Editing a minibinder against a type III secretion chaperone

The target was a type III secretion system chaperone from Verrucomicrobium, possibly a single domain of it.

Target sequence: MEFQLLLDYLGKQLGLDTLSLNGNGVASLKFGDDLVVHLEPDPKLPAAHLYAPLCKLNAATRNTLLEPLLIANAFGRGTAGAFFSIDEPQQEVLLGRIFDLNQTEPEALYRHLKDLVSVLVIWRRRLPDLLAKQDAPTEFPLTEPPAGFIRA

Starting minibinder: KFKFYQINGPSRLNPDDDDDDEEEVLEFTQEYDEETLERLVEAFDNGVDFEAVEEAMDEFFDENFR

The predicted pose of the binder on its target:
Amino acid sequence: MEFQLLLDYLGKQLGLDTLSLNGNGVASLKFGDDLVVHLEPDPKLPAAHLYAPLCKLNAATRNTLLEPLLIANAFGRGTAGAFFSIDEPQQEVLLGRIFDLNQTEPEALYRHLKDLVSVLVIWRRRLPDLLAKQDAPTEFPLTEPPAGFIRA
Amino acid sequence: KFKFYQINGPSRLNPDDDDDDEEEVLEFTQEYDEETLERLVEAFDNGVDFEAVEEAMDEFFDENFR
């Protein structure tokens, strides 16, 4: 399978002994304790999807996050060329990127993966500040945001 | 530095074909190197220099994962 060859290359760049699709057709990578990115070839297109969940979609996140996330999508400026989307069956917001199997060099898969991890970290850290702004909640915040963060 | 490794995960394109034994964590408790994280945040806030953003992402990844 051509995608498995790309995964072999990616595995070597990452220093992994093996990297392969599982029985679901997905390769999933965990970075530390709480960051997982998935790589999944599209069954219908000459493309692969890199994606990770950002947050659950509920009334609070729907009312506060979707506009900032769409702004971030514009021209890829807030996402380093990735994009936010809604996984409607799972009711989650995803950060994703499409890797073109016909026109993209294998080395770009490694760069896209690293970029996605960094973008995901940035936006996960912005969530508390974005949620705190919309509906001056009566809940007790655990801590004030760390000094040096700039709200989105 | 955080290690990374492959795990078994479900498909989002074909969710009916999962084993139901995987659970994704949507809580982010990891603490990253502050200096590279702050530079990453600043690069994204300024946004107009893609080369600066790419450099900040590369430095962030290399400092925090391996």

All structures and binding changes here came from a computational model assessing predicted interfaces, and none was measured.

The first candidate edited the starting design, the initial reference, with Leu26Glu, Phe28Trp, Glu38Asn and Asp45Gly. The binder's loop residue Leu26 had rested on the target's Pro53 and Lys56, and Phe28 on its Arg124. In the first helix, Asp45 had formed a salt bridge with target Arg126, while Glu38 had no steady partner. With these edits in place, predicted binding was far weaker. No reliable pose emerged, so any explanation is tentative, but charging a nonpolar contact and deleting a salt bridge could both have been costly.

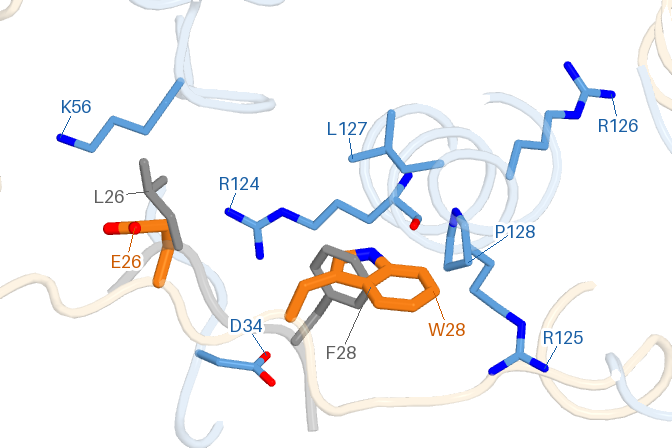
Phe28Trp and Leu26Glu laid onto the earlier pose near target Asp34, Lys56 and Arg124, with old side chains gray, new ones orange and target residues blue. Only one of the repeated predictions is pictured each time, with dashes for its possible hydrogen bonds; the text counts only contacts that most of the models share.

Next, two edits were made to the binder: Phe4Glu and Glu38Asn. Phe4, in the binder's strand, had packed against the target's Leu14, Leu16 and Phe31. The predicted outcome was essentially no change, and the reference stayed. Glu4 kept only Phe31, and Asn38 found no partner. An aromatic ring at position 4 therefore seemed dispensable.

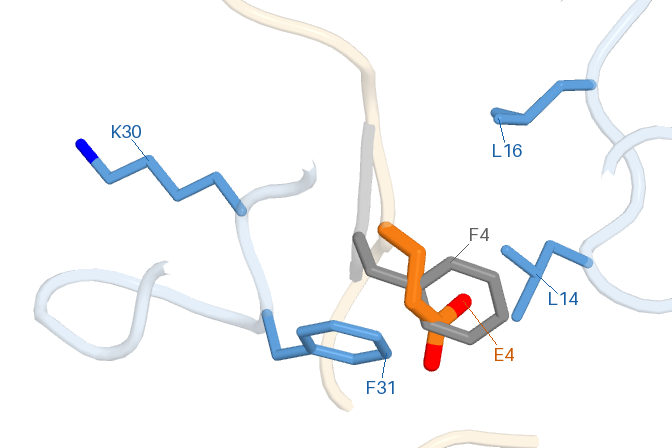
Phe4Glu beside target Leu14, Leu16 and Phe31.

Phe28Leu, Leu37Glu and Glu54Phe followed. Binder Phe28 and Leu37 had leaned on target Arg124 and Arg125 respectively, and Glu54, in the second helix, had sat near the like-charged target Asp115. Swapped into the reference, these edits impaired predicted binding. Glu37 formed a salt bridge with Arg125 and Phe54 reached the target's Ser118 and Ile122, but Leu28 lost contact. The pose shifted, breaking the backbone hydrogen bond from binder Lys3 to target Gly32, so the local gains may have come at the expense of the overall fit.

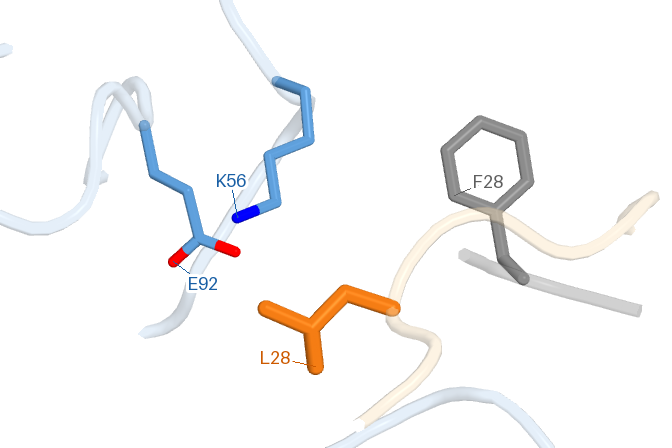
Phe28Leu, with the old binder laid onto the new pose, near target Lys56 and Glu92.

Another candidate combined Asp18Pro, Phe28Met, Leu40Met and Phe65Tyr. Binder Asp18 had no regular contact, Phe28 met target Arg124, and the helical Leu40 and Phe65 covered the target's Ser118 and Ile122, and Phe31 and Val117, respectively. With these edits, computed binding was much weaker, and the binder could not be placed reliably. A tyrosine hydroxyl may have suited the nonpolar patch poorly, though no edit could be singled out.

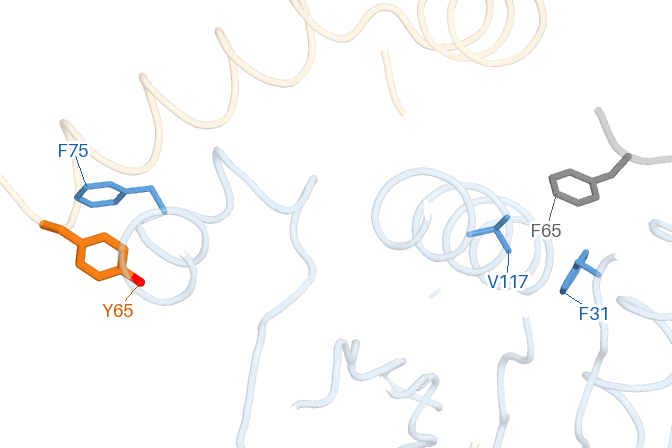
Phe65Tyr laid onto the earlier pose near target Phe31, Phe75 and Val117.

The binder's loops then received Leu13Glu, Gln30Met and Tyr32Leu. Leu13 had lain against target Glu40, Asp42 and Pro43, and Tyr32 against target Val121. Gln30 had hydrogen-bonded to the target's backbone at Phe31, Asp33 and Asp34. The predicted outcome was a steep decline, with no trustworthy pose. Methionine cannot reproduce the hydrogen bonds of a side-chain amide, and Glu13 brought acid toward acid, so either might have contributed.

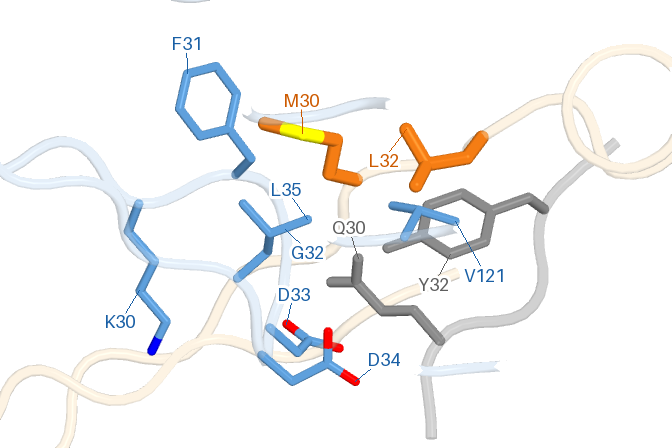
Gln30Met and Tyr32Leu laid onto the earlier pose near target Phe31, Asp33, Asp34 and Val121.

Leu13Glu returned alongside Phe60Trp, which replaced a second-helix ring lying on target Ser118 and Val121. Swapped into the reference, the pair weakened predicted binding. Trp60 kept the same partners, while Glu13 still touched target Pro43 but sat close to target Asp42. Charge repulsion was a plausible cause, although binder Glu24 also lost its hold on target His38 and Pro53.

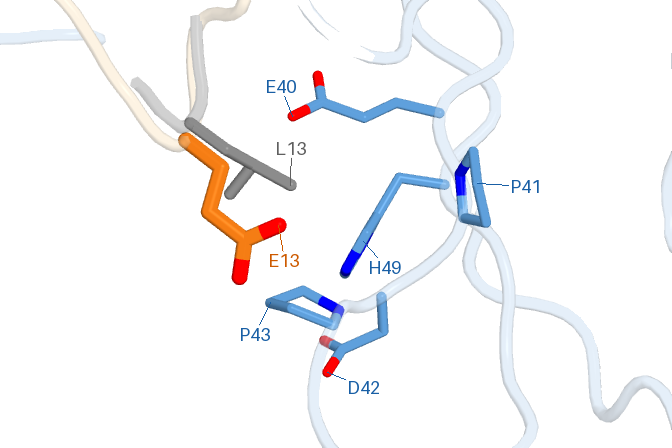
Leu13Glu beside target Glu40, Asp42 and Pro43.

Glu22Ile and Leu26Phe came next, both in the binder's long loop. Glu22 had lacked a steady partner, and Leu26 had touched target Pro53 and Lys56. With both in place, predicted binding was stronger, and this candidate became the reference. Phe26 spread across the target's Pro53, Leu54, Cys55, Lys56 and Glu92, while Ile22 made no lasting contact. The broader ring probably covered this surface more fully. Binder Glu24 also no longer crowded target Glu92, and Phe50 picked up target Arg77, so the ring may not have acted alone.

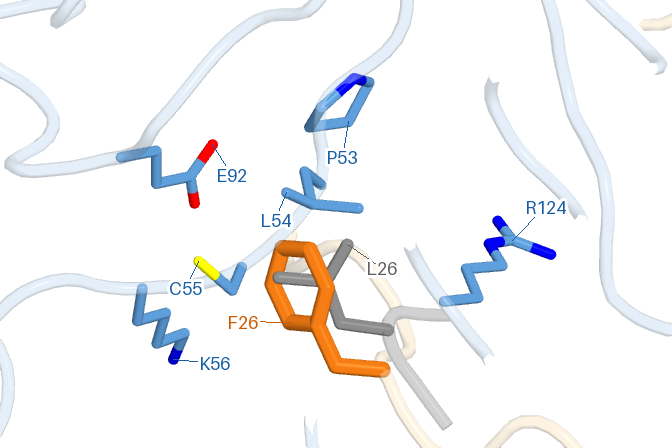
Leu26Phe against target Pro53, Leu54, Cys55, Lys56 and Glu92.

Three tyrosines were then introduced: Glu23Tyr, Gly47Tyr and Phe50Tyr. Binder Glu23 had no steady contact, Gly47 between the helices had grazed target Arg77, and Phe50 had packed against that arginine. The modelled outcome was no appreciable change, so none was kept. Tyr47 settled on Arg77 while Tyr50 left it, and Tyr23 found no partner. One ring seemed simply to have taken over from another.

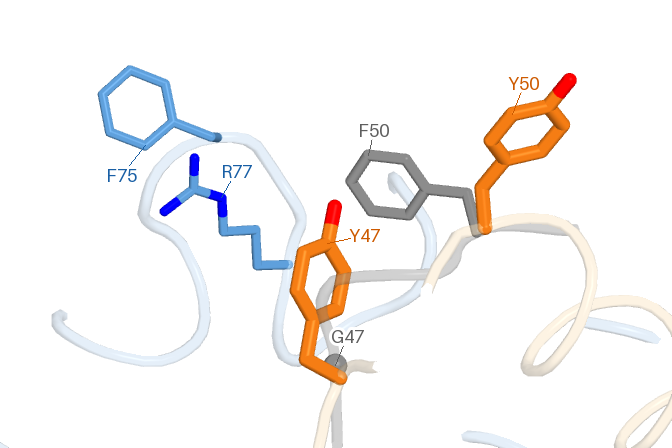
Phe50Tyr and Gly47Tyr near target Phe75 and Arg77.

Glu24Ser, Val25Ala and Phe28Ser all shortened binder loop side chains. Glu24 had touched target Pro53, Val25 had no regular partner, and Phe28 lay on target Asp34 and Arg124. Swapped into the reference, they severely impaired predicted binding and left the pose uncertain. Trimming so much together may have loosened the loop, but the earlier contacts could not show which edit mattered.

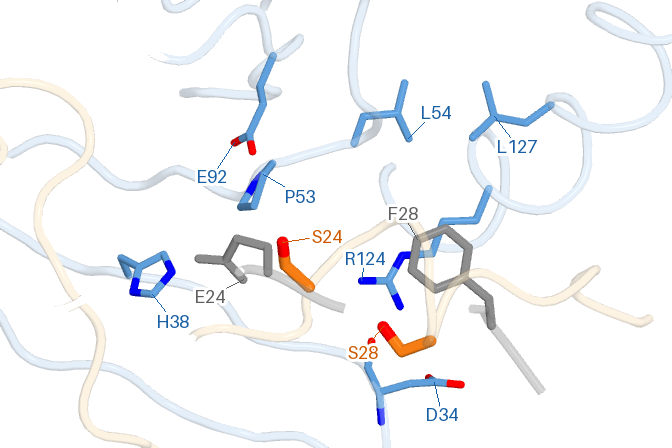
Phe28Ser and Glu24Ser laid onto the earlier pose near target Asp34, Pro53, Glu92 and Arg124.

The following candidate carried Gly9Asn, Val41Leu, Phe60Asn and Arg66Val. The binder's Gly9 backbone had hydrogen-bonded to target Asn22 and Asn24. Val41 had met target Ile122, Phe60 had covered target Ser118 and Val121, and the terminal Arg66 had brushed target Tyr110. With these edits, predicted binding was far weaker, and no dependable pose was found. A side chain at position 9 might have crowded a close backbone contact, and Asn60 removed a broad nonpolar surface.

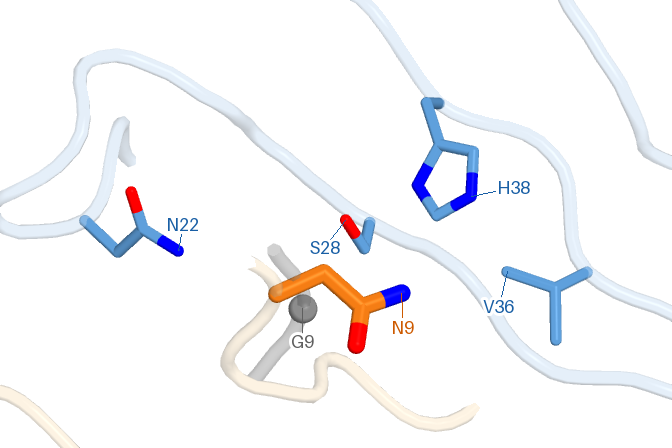
Gly9Asn near target Asn22, Ser28, Val36 and His38.

The binder was next given Phe4Ile, Phe28Ser and Arg66Leu. Phe4 had contacted target Leu14, Leu16 and Phe31, Phe28 target Asp34 and Arg124, and Arg66 only the fringe of target Tyr110. The predicted outcome was an improvement, and all three passed into the reference. Ile4 retained Leu14 and Phe31, Ser28 hydrogen-bonded to Asp34, and Leu66 skimmed target Gln13 and Tyr110. The backbone of binder Val25 also gained a hydrogen bond to Arg124. Isoleucine suits strands, and the small serine may have let the loop settle closer, though neither was tested alone.

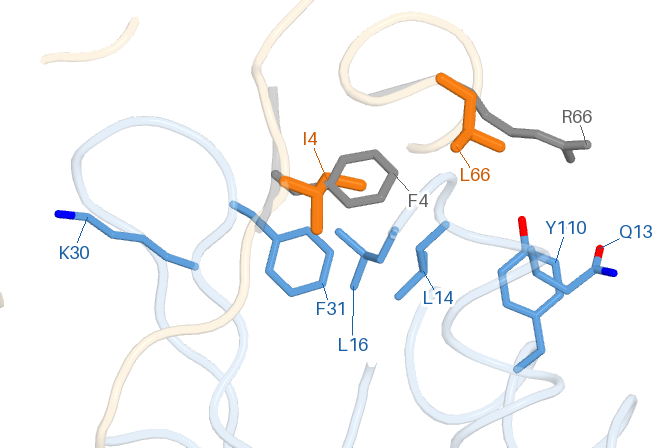
Phe4Ile and Arg66Leu near target Gln13, Leu14, Phe31 and Tyr110.

Ile7Tyr and Phe65Asn were tried together. Binder Ile7 had paired its backbone with target Ser28 and packed on that residue, Lys30 and Val36, while Phe65 lay on target Phe31 and Val117. Swapped into the reference, these edits sharply reduced predicted binding, with no credible pose. Tyrosine may have been too bulky beside the paired strands, and asparagine too small and polar for the patch Phe65 had covered.

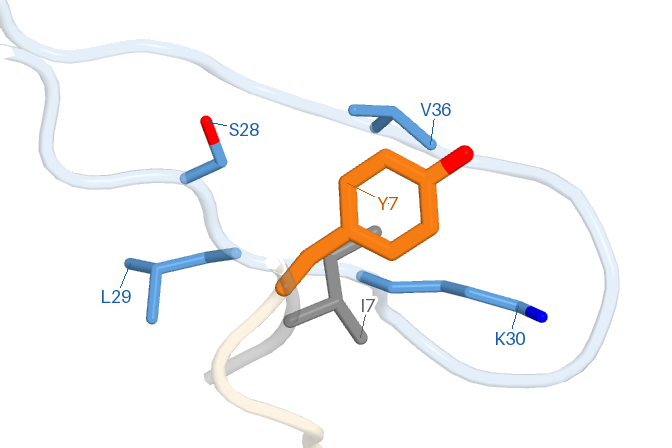
Ile7Tyr near target Ser28, Lys30 and Val36.

Then came Lys3Leu, Tyr5Trp, Leu37Trp and Phe44Leu. Binder Lys3 and Tyr5 had made backbone hydrogen bonds with target Gly32 and Lys30. In the first helix, Leu37 had touched target Arg125, and Phe44 target Val119 and Ile122. With these edits, computed binding was much weaker and the placement was unresolved. Backbone bonds can survive substitution, so crowding by the tryptophans or lost packing at position 44 seemed likelier explanations.

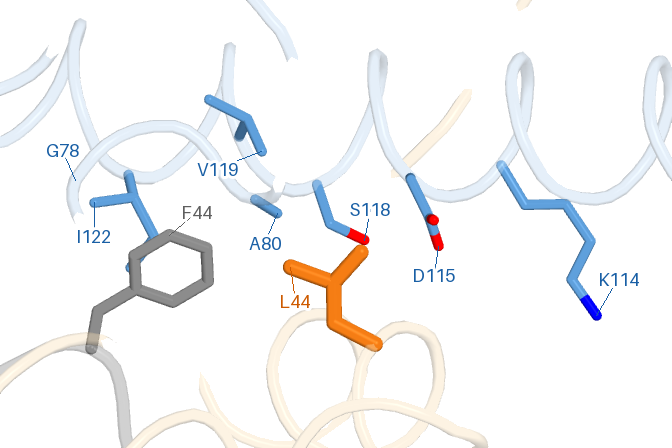
Phe44Leu laid onto the earlier pose near target Gly78, Ala80, Val119 and Ile122.

Four edits were made to the binder: Ile4Tyr, Arg12His, Glu27Asn and Asp58Met. Ile4 had touched target Leu14 and Phe31, and Glu27 had grazed target Asp34 and Arg124. The loop residue Arg12 had formed salt bridges with target Asp87 and Glu92, and the helical Asp58 with target Lys114. The predicted outcome was a decline. Tyr4 added target Leu16 and a hydrogen bond to Leu14, Met58 lay along target Arg111, Lys114 and Asp115, and Asn27 lost contact. His12 kept target Tyr51 and hydrogen-bonded to Glu92, but the salt bridges vanished. Shorter and mostly neutral, histidine probably served this acidic site less well. Binder Phe26 also slipped off target Pro53 and Lys56.

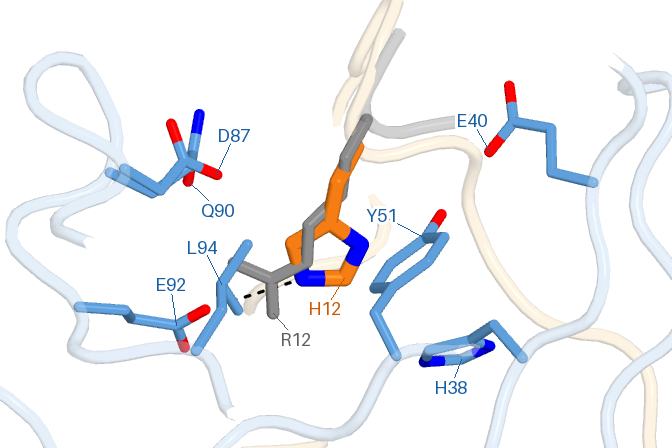
Arg12His near target Tyr51, Asp87 and Glu92.

Pro10Gly, Val25Ala and Val41Glu followed. Binder Pro10 had lightly touched target Asn24, Val26 and Tyr51. Val25 had packed on target Asp34 and bonded through its backbone to target Arg124, and Val41 had rested on target Ile122. Swapped into the reference, the set greatly impaired predicted binding. The pose moved: Gly10 kept its faint contacts, Ala25 only brushed target Val36, and Glu41 lost its partner. Binder Thr29 and Gln30 also lost hydrogen bonds. A charge facing Ile122 and a smaller residue in the loop could each have unseated the binder.

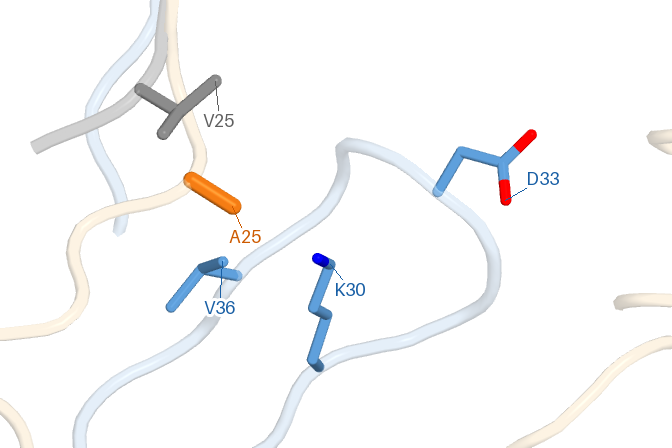
Val25Ala, with the old binder laid onto the new pose, near target Lys30, Asp33 and Val36.

Asp17Ala, Asp21Glu, Glu24Ser and Asp58Thr each replaced an acidic binder residue. In the loop, Asp17 and Asp21 had no steady partners and Glu24 touched target Pro53, while Asp58 paired with target Lys114. With these edits, predicted binding was stronger, giving a new reference. Ser24 kept Pro53 and hydrogen-bonded to target Glu92, plausibly a better neighbor for that acid than another carboxylate. Ala17 grazed target Asn24, Glu21 stayed free and Thr58 only brushed Lys114, so that salt bridge was apparently expendable. Both Glu24Ser and Phe28Ser had now appeared in improved designs, casting suspicion on their earlier companion Val25Ala, though it was never isolated.

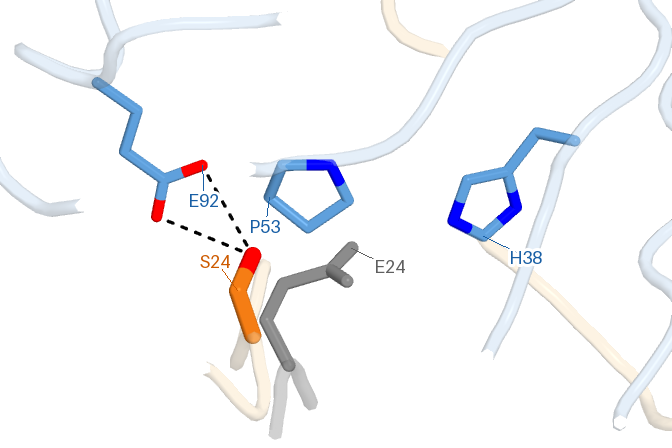
Glu24Ser near target His38, Pro53 and Glu92.

The binder then received Val25Lys, Tyr32Ile and Leu40Phe. Val25 had contacted target Asp34 and Arg124, Tyr32 target Val121, and Leu40 target Ser118 and Ile122. The predicted outcome was a large decline, without a reliable pose. Lysine may have been repelled by Arg124, or phenylalanine may have overfilled the space between binder and target helices.

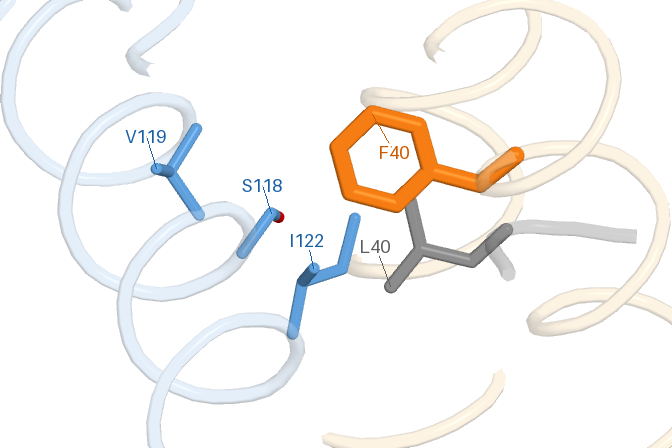
Leu40Phe near target Ser118, Val119 and Ile122.

Leu13Arg, Val41Pro and Phe44Trp made up another candidate. Binder Leu13 had packed on target Glu40 and His49, Val41 on target Ile122, and Phe44 on target Val119 and Ile122. Swapped into the reference, they drastically weakened predicted binding, and the pose was indeterminate. Proline could have distorted the helix and tryptophan crowded its face, so the result said little about arginine at position 13.

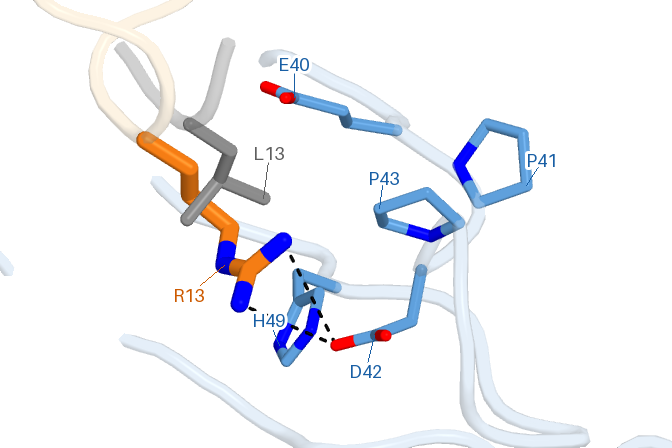
Leu13Arg near target Glu40, Asp42, Pro43 and His49.

Pro10Tyr, Leu13Val, Leu40Val and Phe61Ile were also combined. Binder Pro10 had skimmed target Asn24, Val26 and Tyr51, Leu13 had met target Glu40 and His49, and Leu40 target Ser118 and Ile122. Phe61, in the second helix, had reached target Leu14, Phe31, Lys114 and Val117. With these edits, predicted binding was far weaker, with no convincing pose. The shorter, branched side chains may have left gaps, and valine and isoleucine also suit helices less well than leucine does.

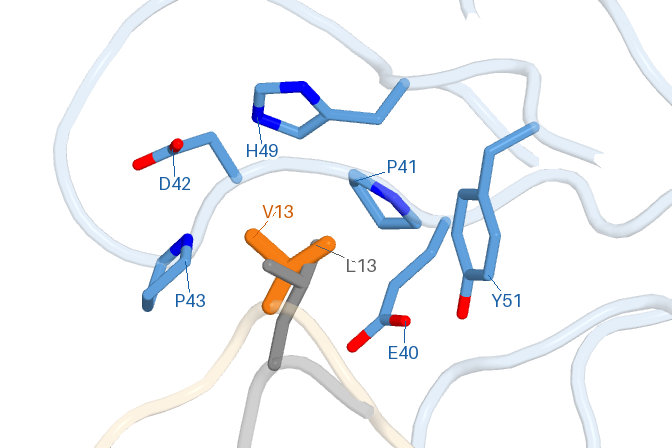
Leu13Val near target Glu40, Pro43, His49 and Tyr51.

The best design overall was the reference completed by Asp17Ala, Asp21Glu, Glu24Ser and Asp58Thr, which also carried Phe4Ile, Glu22Ile, Leu26Phe, Phe28Ser and Arg66Leu. Its predicted binding was far stronger than the starting design's, and its interface was modelled with confidence. In that structure, binder Ile22 touched target Gln90, and Asp62 supplied a salt bridge to target Lys114.

Final sequence: KFKIYQINGPSRLNPDADDDEIESVFESTQEYDEETLERLVEAFDNGVDFEAVEEAMTEFFDENFL

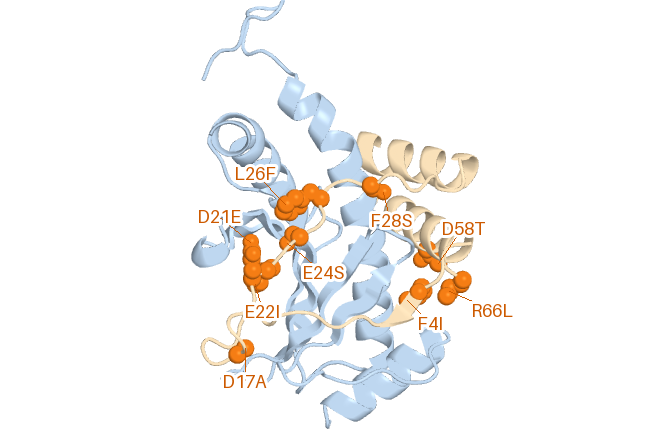
The whole final complex, with the target pale blue, the binder pale orange and side chains that differ from the start as orange spheres.

Because edits always came in groups, the preferences at single positions remain inferences. The predictions favored a binder whose residues 3, 5 and 7 paired backbones with the target's Gly32, Lys30 and Ser28, followed by glycine at 9. Position 4 was more forgiving, with isoleucine in the best design. In the long loop, they favored Arg12 against target Asp87 and Glu92, leucine at 13, valine at 25 and a phenylalanine at 26 spanning target Pro53 to Lys56. Small hydrogen-bonding serines suited positions 24 and 28, facing target Glu92 and Asp34, with binder Gln30 bonding to the nearby target backbone.

Along the target's helix from Lys114 to Arg126 and the neighboring Phe31, the predictions favored keeping the binder's closely fitted, largely nonpolar face: Tyr32, Leu37, Leu40, Val41, Phe44, Met57, Phe60, Phe61 and Phe65, with Asp45 pairing with target Arg126 at its edge. They argued against resizing those side chains or making them polar, against an acid at binder position 13 beside target Asp42, and against gaining local contacts at the cost of the hydrogen bonds that held the strand and loop in place.